# Editing a nanobody against a PTS IIB subunit

Our target is the lactose/cellobiose-specific IIB subunit of a sugar phosphotransferase system (PTS) from Atopobiaceae. The site we care about spans helical surface, a loop and a little of a strand.

Here is the target: MKKIDLFCSAGMSTSMLANKMQEVADAHGIQVKVEAFSSTAIDFQVEHDTPDCILLGPQVRFSFDDVNAKYGAKIPVGVIESADYGNLNGERVLKMAISLIKRGSTA

And here is our binder, the starting nanobody: QVQLQESGGGLVQAGGSLRLSCAASGSNLRGYDFGWYRQAPGKQRELVAVIISTLTEYADSVKGRFTISRDNAKNTVYLQMDSLRPEDTAVYYCNAFDFVGGNEDYWGQGTQVTVSS

This is the structural model for those sequences.
Amino acid sequence: MKKIDLFCSAGMSTSMLANKMQEVADAHGIQVKVEAFSSTAIDFQVEHDTPDCILLGPQVRFSFDDVNAKYGAKIPVGVIESADYGNLNGERVLKMAISLIKRGSTA
Amino acid sequence: QVQLQESGGGLVQAGGSLRLSCAASGSNLRGYDFGWYRQAPGKQRELVAVIISTLTEYADSVKGRFTISRDNAKNTVYLQMDSLRPEDTAVYYCNAFDFVGGNEDYWGQGTQVTVSS
Repeated sequence: MKKIDLFCSAGMSTSMLANKMQEVADAHGIQVKVEAFSSTAIDFQVEHDTPDCILLGPQVRFSFDDVNAKYGAKIPVGVIESADYGNLNGERVLKMAISLIKRGSTA
Repeated sequence: QVQLQESGGGLVQAGGSLRLSCAASGSNLRGYDFGWYRQAPGKQRELVAVIISTLTEYADSVKGRFTISRDNAKNTVYLQMDSLRPEDTAVYYCNAFDFVGGNEDYWGQGTQVTVSS
């Protein structure tokens, strides 16, 4: 099962987006688990329950360079587009995550 | 092991249609996901379409014109290409992979598609 972790400071909206992504994955029979966390939990999650993909919410996009430098060689890291986050577009964000996993991360 | 054989390529006029087929043979094919890539002369190979389980995604340049589909009974993946343009001219490759397990990728030998103006 692939693990996709979303990290942002706006917990309610991020959890709603993760649920929308999970609904799309389940409807297609894709064995992924999508979960939302506080942006402060990135290191803890990578260390204790390593994801296959890290997605940063738009409110914490400024962390991309640091997170990607630290983890990007082994875990693809992406930033959720503001429009997709605001519209809770679970399908577009899930497809982004799948594309990142398929192409892999480059350091 | 999975072996892939593309067919259906050829010469077509701009605005025309082609349907590519990718026949898969081997063990446990239901566990695989599929994609179509293309490579024009002097360019890098690029993703055209993927089907992961029942979820499909396309390169922006082909959205609305190309459709990937899969017939599990025939172990065949299709790429329906409509409204073809000269820039679609390339060798098209079928790709089999396991998205969840991350096992080896398998590739076909390719089929040439040439779109004339």

We number each chain sequentially, without an antibody scheme. The target's helices supply H28, E91, L94, K95, I98, I101 and K102, the loop supplies G29, I30 and Q31, and the strand supplies K2. The nanobody starts out meeting this surface through its CDR2 and CDR3 loops.

Every structure and outcome here is computed, and none is measured. We compare each mutant with the template, meaning the best design so far.

## F99S

We begin in the binder's CDR3, where F99 rests against the target's K2, I98 and I101. F99S probably leaves the binder holding on far less tightly, according to the prediction. No reliable pose emerges, presumably because a small polar serine cannot cover the nonpolar surface under the ring. We keep the starting design.

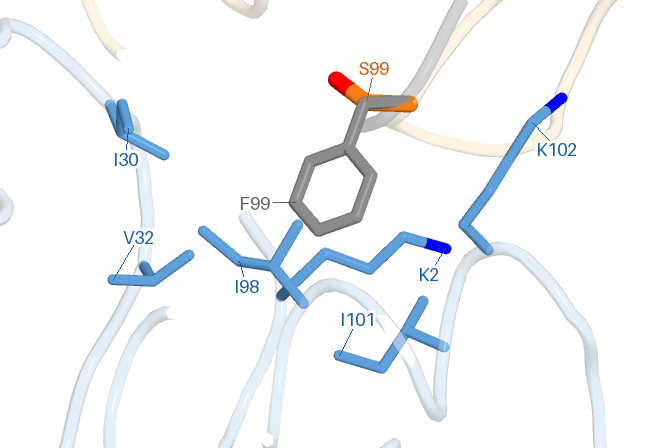
F99S is laid onto the earlier pose, with the old side chain gray, the new one orange, and target residues including K2, I98 and I101 blue. Dashes in these pictures mark polar contacts in a single prediction; the text follows the consensus of the predictions, so the two can differ.

## D33L

In CDR1, the binder's D33 has no steady contact with the target. For D33L, the predicted effect on binding is strongly favorable. The leucine lies against target K102. Elsewhere, binder L55 reaches target E91, binder F99 reaches target V32, and binder N103 hydrogen-bonds to target K2.

You might expect an acid to suit a nearby lysine, but lysine also has a long hydrocarbon stem, which leucine plausibly exploits. This mutant becomes the template.

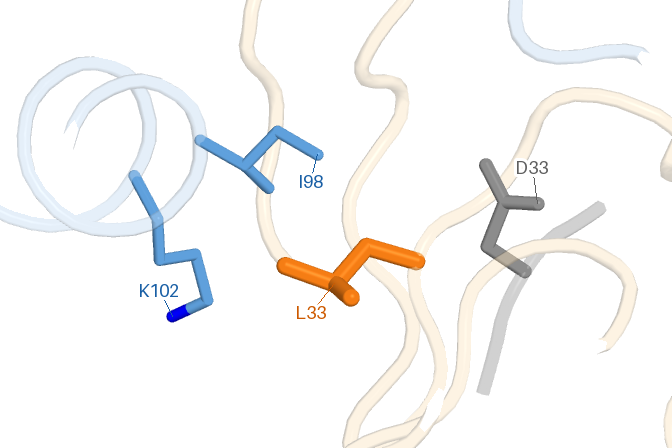
D33L is shown beside target I98 and K102.

## S53V

S53, in the binder's CDR2, hydrogen-bonds to the backbone of target H28. Introduced into the binder, S53V improves the predicted affinity. Valine gives up that bond and packs against H28 instead. A hydrogen bond that water could equally supply may be worth less than this nonpolar contact. We carry S53V forward.

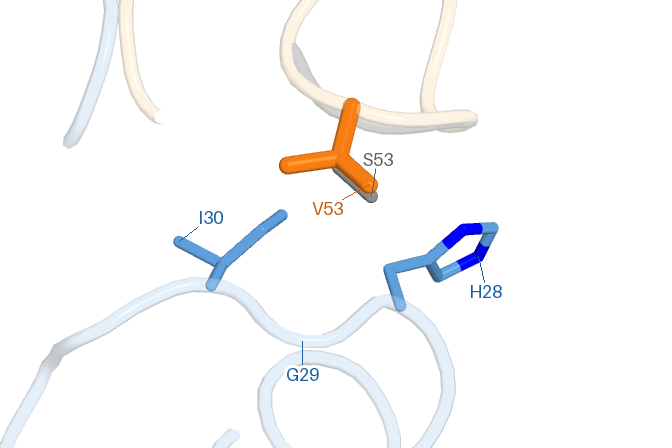
S53V is shown with target H28, G29 and I30.

## N95Y/F97W

Now we enlarge two CDR3 residues. Binder N95 grazes target K102, while binder F97 sits against target I101 and K102. The prediction is that N95Y/F97W leaves binding far weaker, so the template stands.

Both new rings touch target K102, and the tryptophan retains I101. However, binder L33 loses target I98 and K102, and binder G101 loses a backbone hydrogen bond to target K2. The added bulk may crowd out the leucine, though we cannot say which edit is responsible.

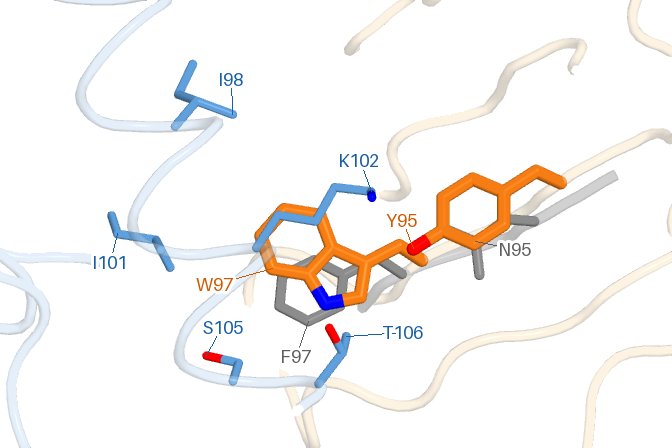
N95Y/F97W appears with target I98, I101 and K102.

## F97Y/F99T

Binder F97 touches target I101 and K102. Binder F99 covers target K2, V32, I98 and I101, and its backbone hydrogen-bonds to K2. For F97Y/F99T, the computed effect is strongly unfavorable. There is no dependable pose to inspect. Losing the ring at binder position 99 is a reasonable suspect, given F99S, but the added tyrosine hydroxyl may contribute. We keep neither edit.

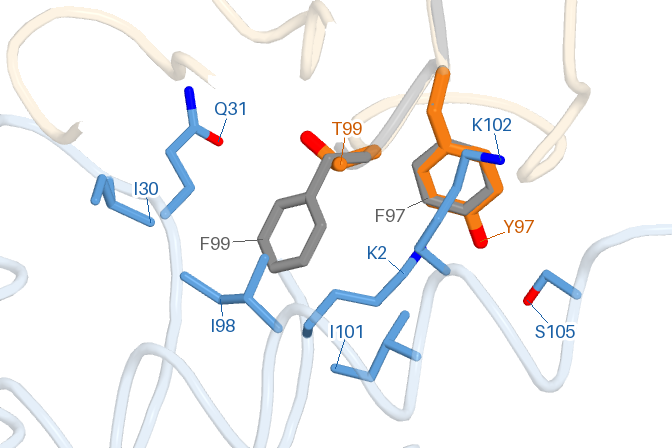
F97Y/F99T is laid onto the earlier pose, near target K2, I98, I101 and K102.

## G31N/I52L

The binder's G31, in CDR1, has no stable partner, and its I52, in CDR2, touches target I30. Introduced together, G31N/I52L gives a better predicted affinity.

The asparagine only brushes target G29 and Q31, while the leucine spans target I30 and I98. Binder E57 also gains a salt bridge to target K95. Leucine branches farther from the backbone than isoleucine, which may help it reach, but its contribution is not isolated. Both edits join the template.

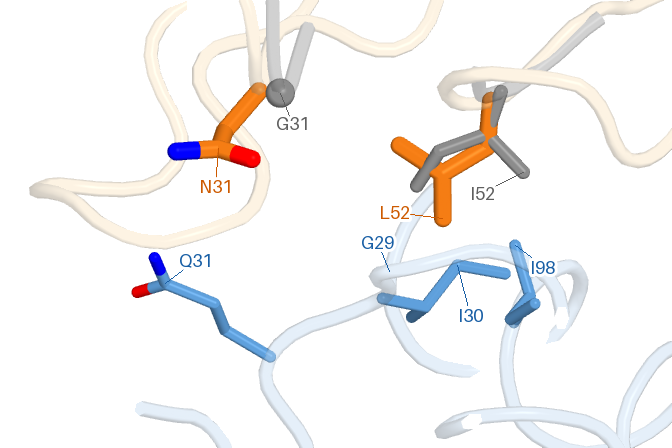
G31N/I52L is shown with target G29, I30, Q31 and I98.

## F99I

Binder F99 still lies across target K2, V32, I98 and I101, and isoleucine would keep the position hydrophobic. In the model, F99I probably leaves the binder attached far less tightly. The complex has no convincing pose. Hydrophobicity alone seems insufficient, and the patch may need the reach of a broad, flat ring. The template is unchanged.

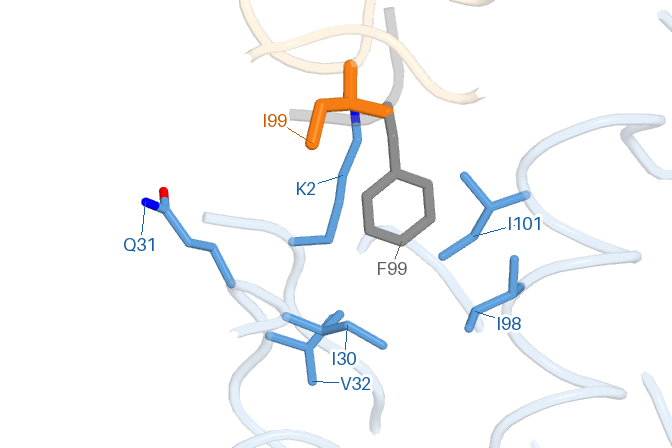
F99I is laid onto the earlier pose, among target K2, V32, I98 and I101.

## E57D/F99W

Here we shorten E57, the CDR2 acid paired with target K95, and enlarge binder F99 on its patch around target I98 and I101. The predicted effect of E57D/F99W is favorable, and this becomes our template.

Aspartate preserves both packing and the salt bridge with target K95. Tryptophan keeps the contacts with target K2, I98 and I101, trades V32 for I30, and hydrogen-bonds to the backbone of Q31. An indole offers a wide nonpolar face plus an NH donor, which could explain the gain, although the shorter acid may share the credit.

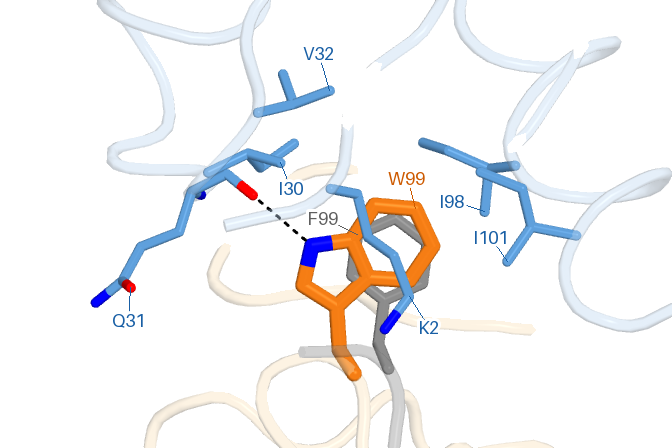
F99W is shown with target K2, I30, Q31, I98 and I101.

## T54A/N95Q

The binder's T54, in CDR2, hydrogen-bonds to target H28, and its N95 just reaches target K102. Introduced into the binder, T54A/N95Q severely compromises the predicted affinity.

Glutamine packs and hydrogen-bonds with target K102, but alanine scarcely meets H28. Binder L55 also loses its backbone bond to target H28, and binder D57 its salt bridge. Gains around the lysine apparently cannot make up for a loosened CDR2. We drop both edits.

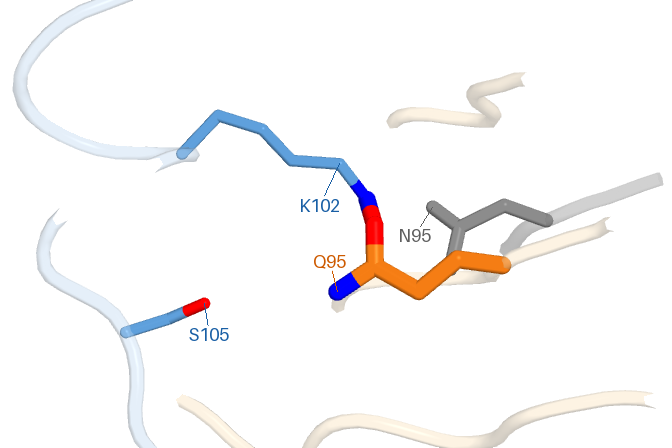
N95Q appears beside target K102 and S105.

## V53Y/F97Y

In this template, binder V53 lightly touches target H28, G29 and I30, and binder F97 leans on target I101 and K102. V53Y/F97Y is expected to leave binding weaker, so we keep the template.

Binder Y53 settles against target G29 and I30, but Y97 retains only target K102. Binder L33 loses that lysine, and binder L55 loses target E91. Either tyrosine might be nudging the binder off its seat.

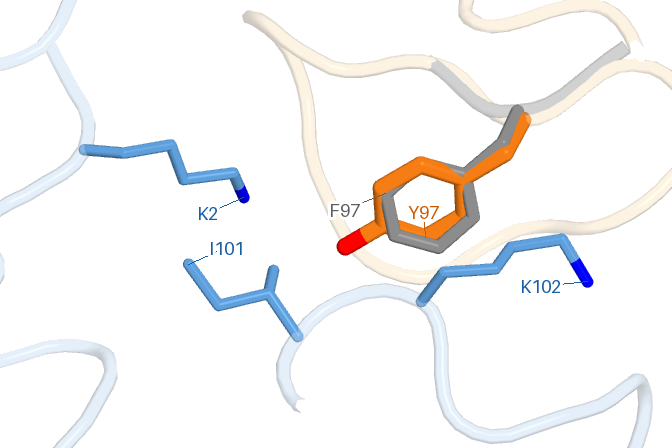
F97Y is shown with target K2, I101 and K102.

## T54N/D57T

These edits change two polar CDR2 contacts: T54 bonds to target H28, and D57 pairs with target K95. For T54N/D57T, the modelled effect on binding is strongly unfavorable.

Asparagine still hydrogen-bonds to target H28, but the backbone bond from binder L55 to that histidine disappears. Threonine touches target K95 but has no charge to pair with it. Those losses likely outweigh new packing elsewhere, such as binder L47 on target R103. Neither edit stays.

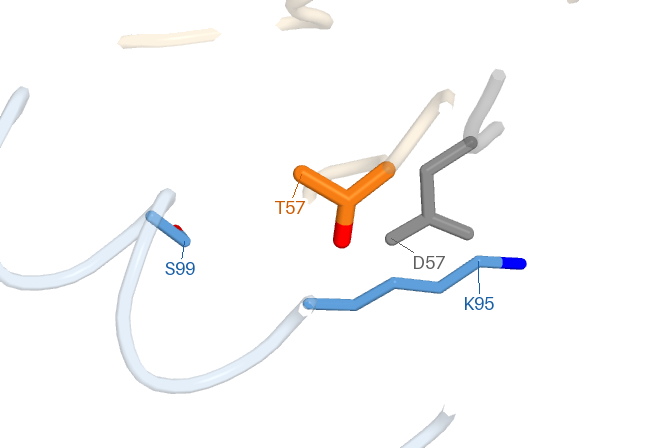
D57T is shown beside target K95 and S99.

## L52V/W99F

Binder L52 and W99 both touch target I30 and I98, and the tryptophan also bonds to the backbone of target Q31. Introducing L52V/W99F gives a much lower predicted affinity.

Valine falls short of target I98, phenylalanine loses I30 and the Q31 bond while regaining V32, and binder L33 comes off target K102. Phenylalanine serves in earlier templates, so the size of the drop may reflect the valine, or the shrinking of both residues at once. The template stands.

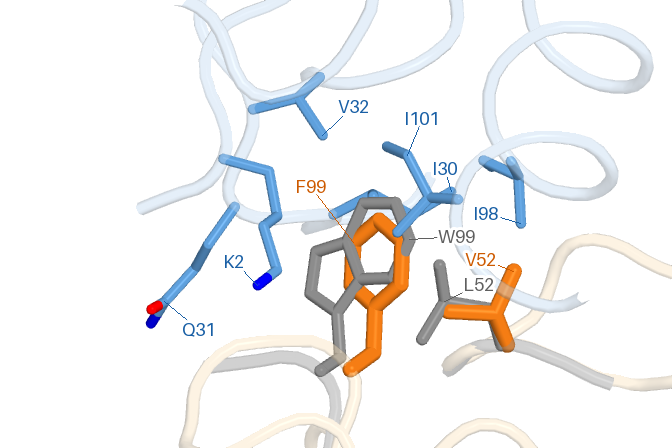
L52V/W99F appears with target I30, Q31, V32 and I98.

## N31H/W99Y

Binder N31 skims target G29 and Q31, while binder W99 covers target K2, I30, I98 and I101. By prediction, N31H/W99Y probably leaves a far weaker hold on the target. With no trustworthy pose, contacts cannot tell us why. Tyrosine may put its hydroxyl against nonpolar surface, or histidine may fit poorly by the loop. We take neither forward.

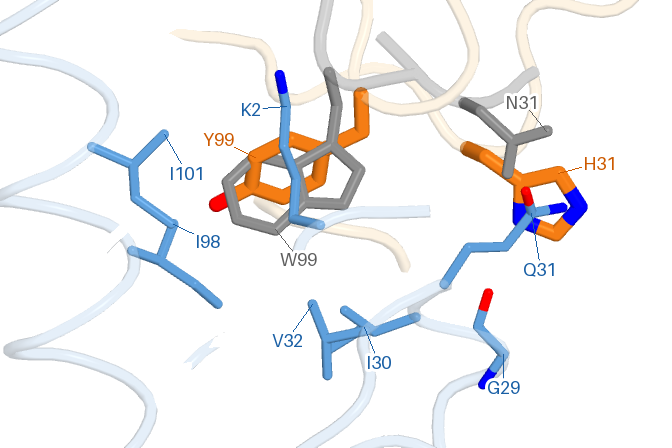
N31H/W99Y is shown with target G29, Q31, I98 and I101.

## D105A

The binder's D105, in CDR3, forms a salt bridge with target K102. The computed effect of D105A is unfavorable for binding. Alanine makes no lasting contact, and although the binder's framework residue Y37 now touches K102, that seems a poor substitute for the charge pair. We keep the aspartate.

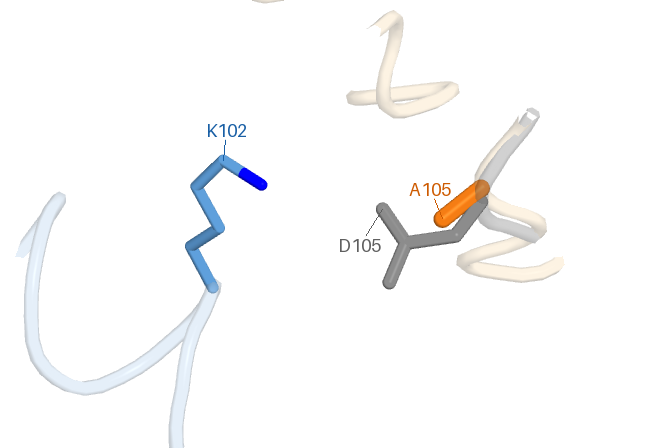
D105A is shown beside target K102.

## L33D/L52D

Binder L33 lies along target K102, and binder L52 against target I30 and I98. Introduced together, L33D/L52D sharply reduces the predicted affinity, and no clear pose remains. The first edit reverses an earlier gain, and the second would press a charge against two isoleucines, probably at a high cost in lost hydration. Both leucines stay.

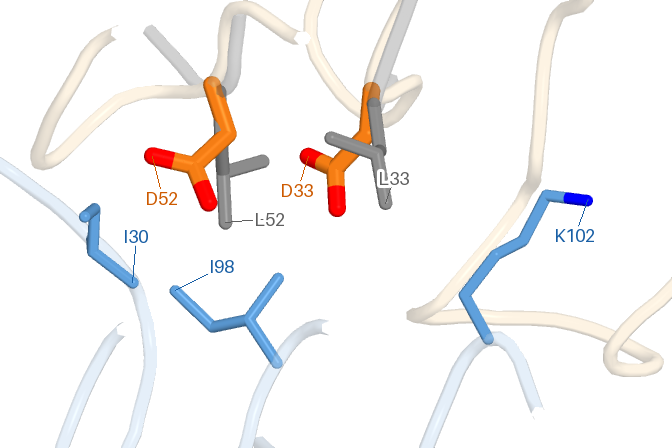
L33D/L52D is laid onto the earlier pose, near target I30, I98 and K102.

## L52Y

What about a ring in place of binder L52, between target I30 and I98? L52Y is predicted to leave the binder bound far less tightly. Tyrosine keeps I30 but misses I98, and binder V100 loses target Q31. This space seems to select for shape, which extra size cannot replace. We keep the template.

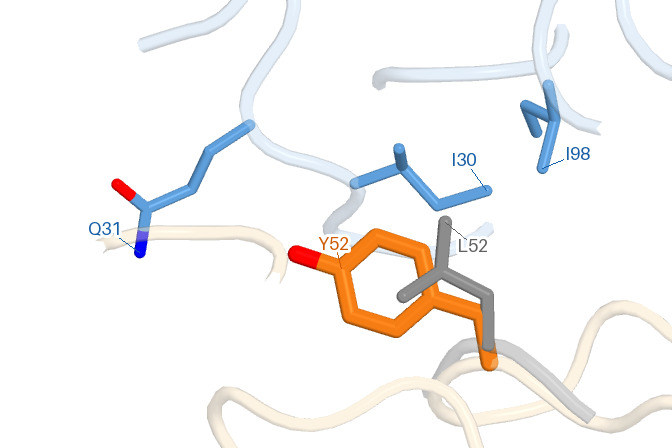
L52Y appears with target I30, Q31 and I98.

## L55I

In CDR2, binder L55 touches target H28, I30, E91, L94 and K95, and its backbone bonds to H28. For the isomer swap L55I, the predicted effect is strongly unfavorable.

Isoleucine loses target E91 and L94 along with the backbone bond, and binder D57 exchanges its salt bridge for a hydrogen bond to target S99. Branching next to the backbone probably shortens the reach and shifts the loop. The leucine stays.

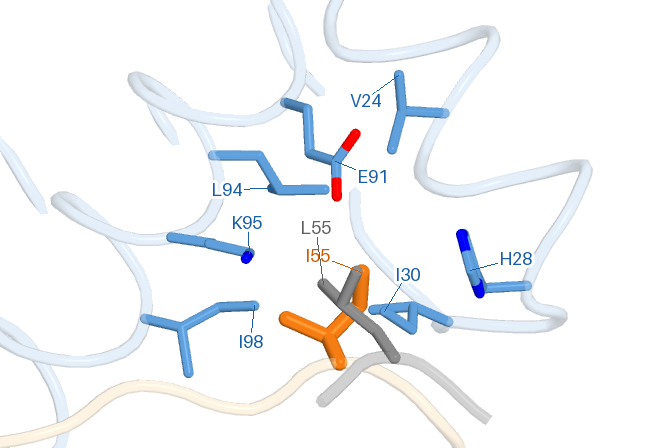
L55I is shown among target H28, I30, E91, L94 and K95.

## G31N/D33L/I52L/S53V/E57D/F99W

Our best design carries these six edits, and it is predicted to bind far better than the starting nanobody, with a confidently modelled interface.

Here is its sequence: QVQLQESGGGLVQAGGSLRLSCAASGSNLRNYLFGWYRQAPGKQRELVAVILVTLTDYADSVKGRFTISRDNAKNTVYLQMDSLRPEDTAVYYCNAFDWVGGNEDYWGQGTQVTVSS

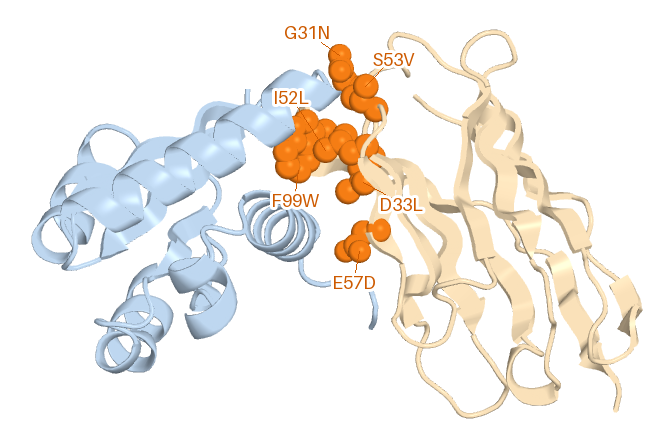
The whole final complex has the target in pale blue, the binder in pale orange, and the side chains that differ from the start as orange spheres.

So what does this target want? The predictions favor closely fitted nonpolar side chains over its I30, I98 and I101 and the neighboring helical surface. In the binder, that means leucines at 52 and 55, phenylalanine at 97, and a broad hydrophobic ring at 99, where tryptophan can also bond to the target's backbone. Valine is favored over serine at 53.

Around that core, the predictions favor serving both the stems and the charges of the target's lysines. Target K102 takes packing from binder L33 and a salt bridge from binder D105, target K95 pairs with an acid at binder position 57, and target K2 hydrogen-bonds with binder N103. Target H28 bonds to binder T54 and the backbone of L55.

The predictions argue against small or aliphatic residues at binder position 99, tyrosine at 52, isoleucine at 55, aspartate at 33 and removal of the acid at 105. From paired edits only, they also caution against extra bulk at 95 and 97, tyrosine at 99, valine or aspartate at 52, and replacing T54. Here, a new contact tends not to help when it comes at the expense of the established ones.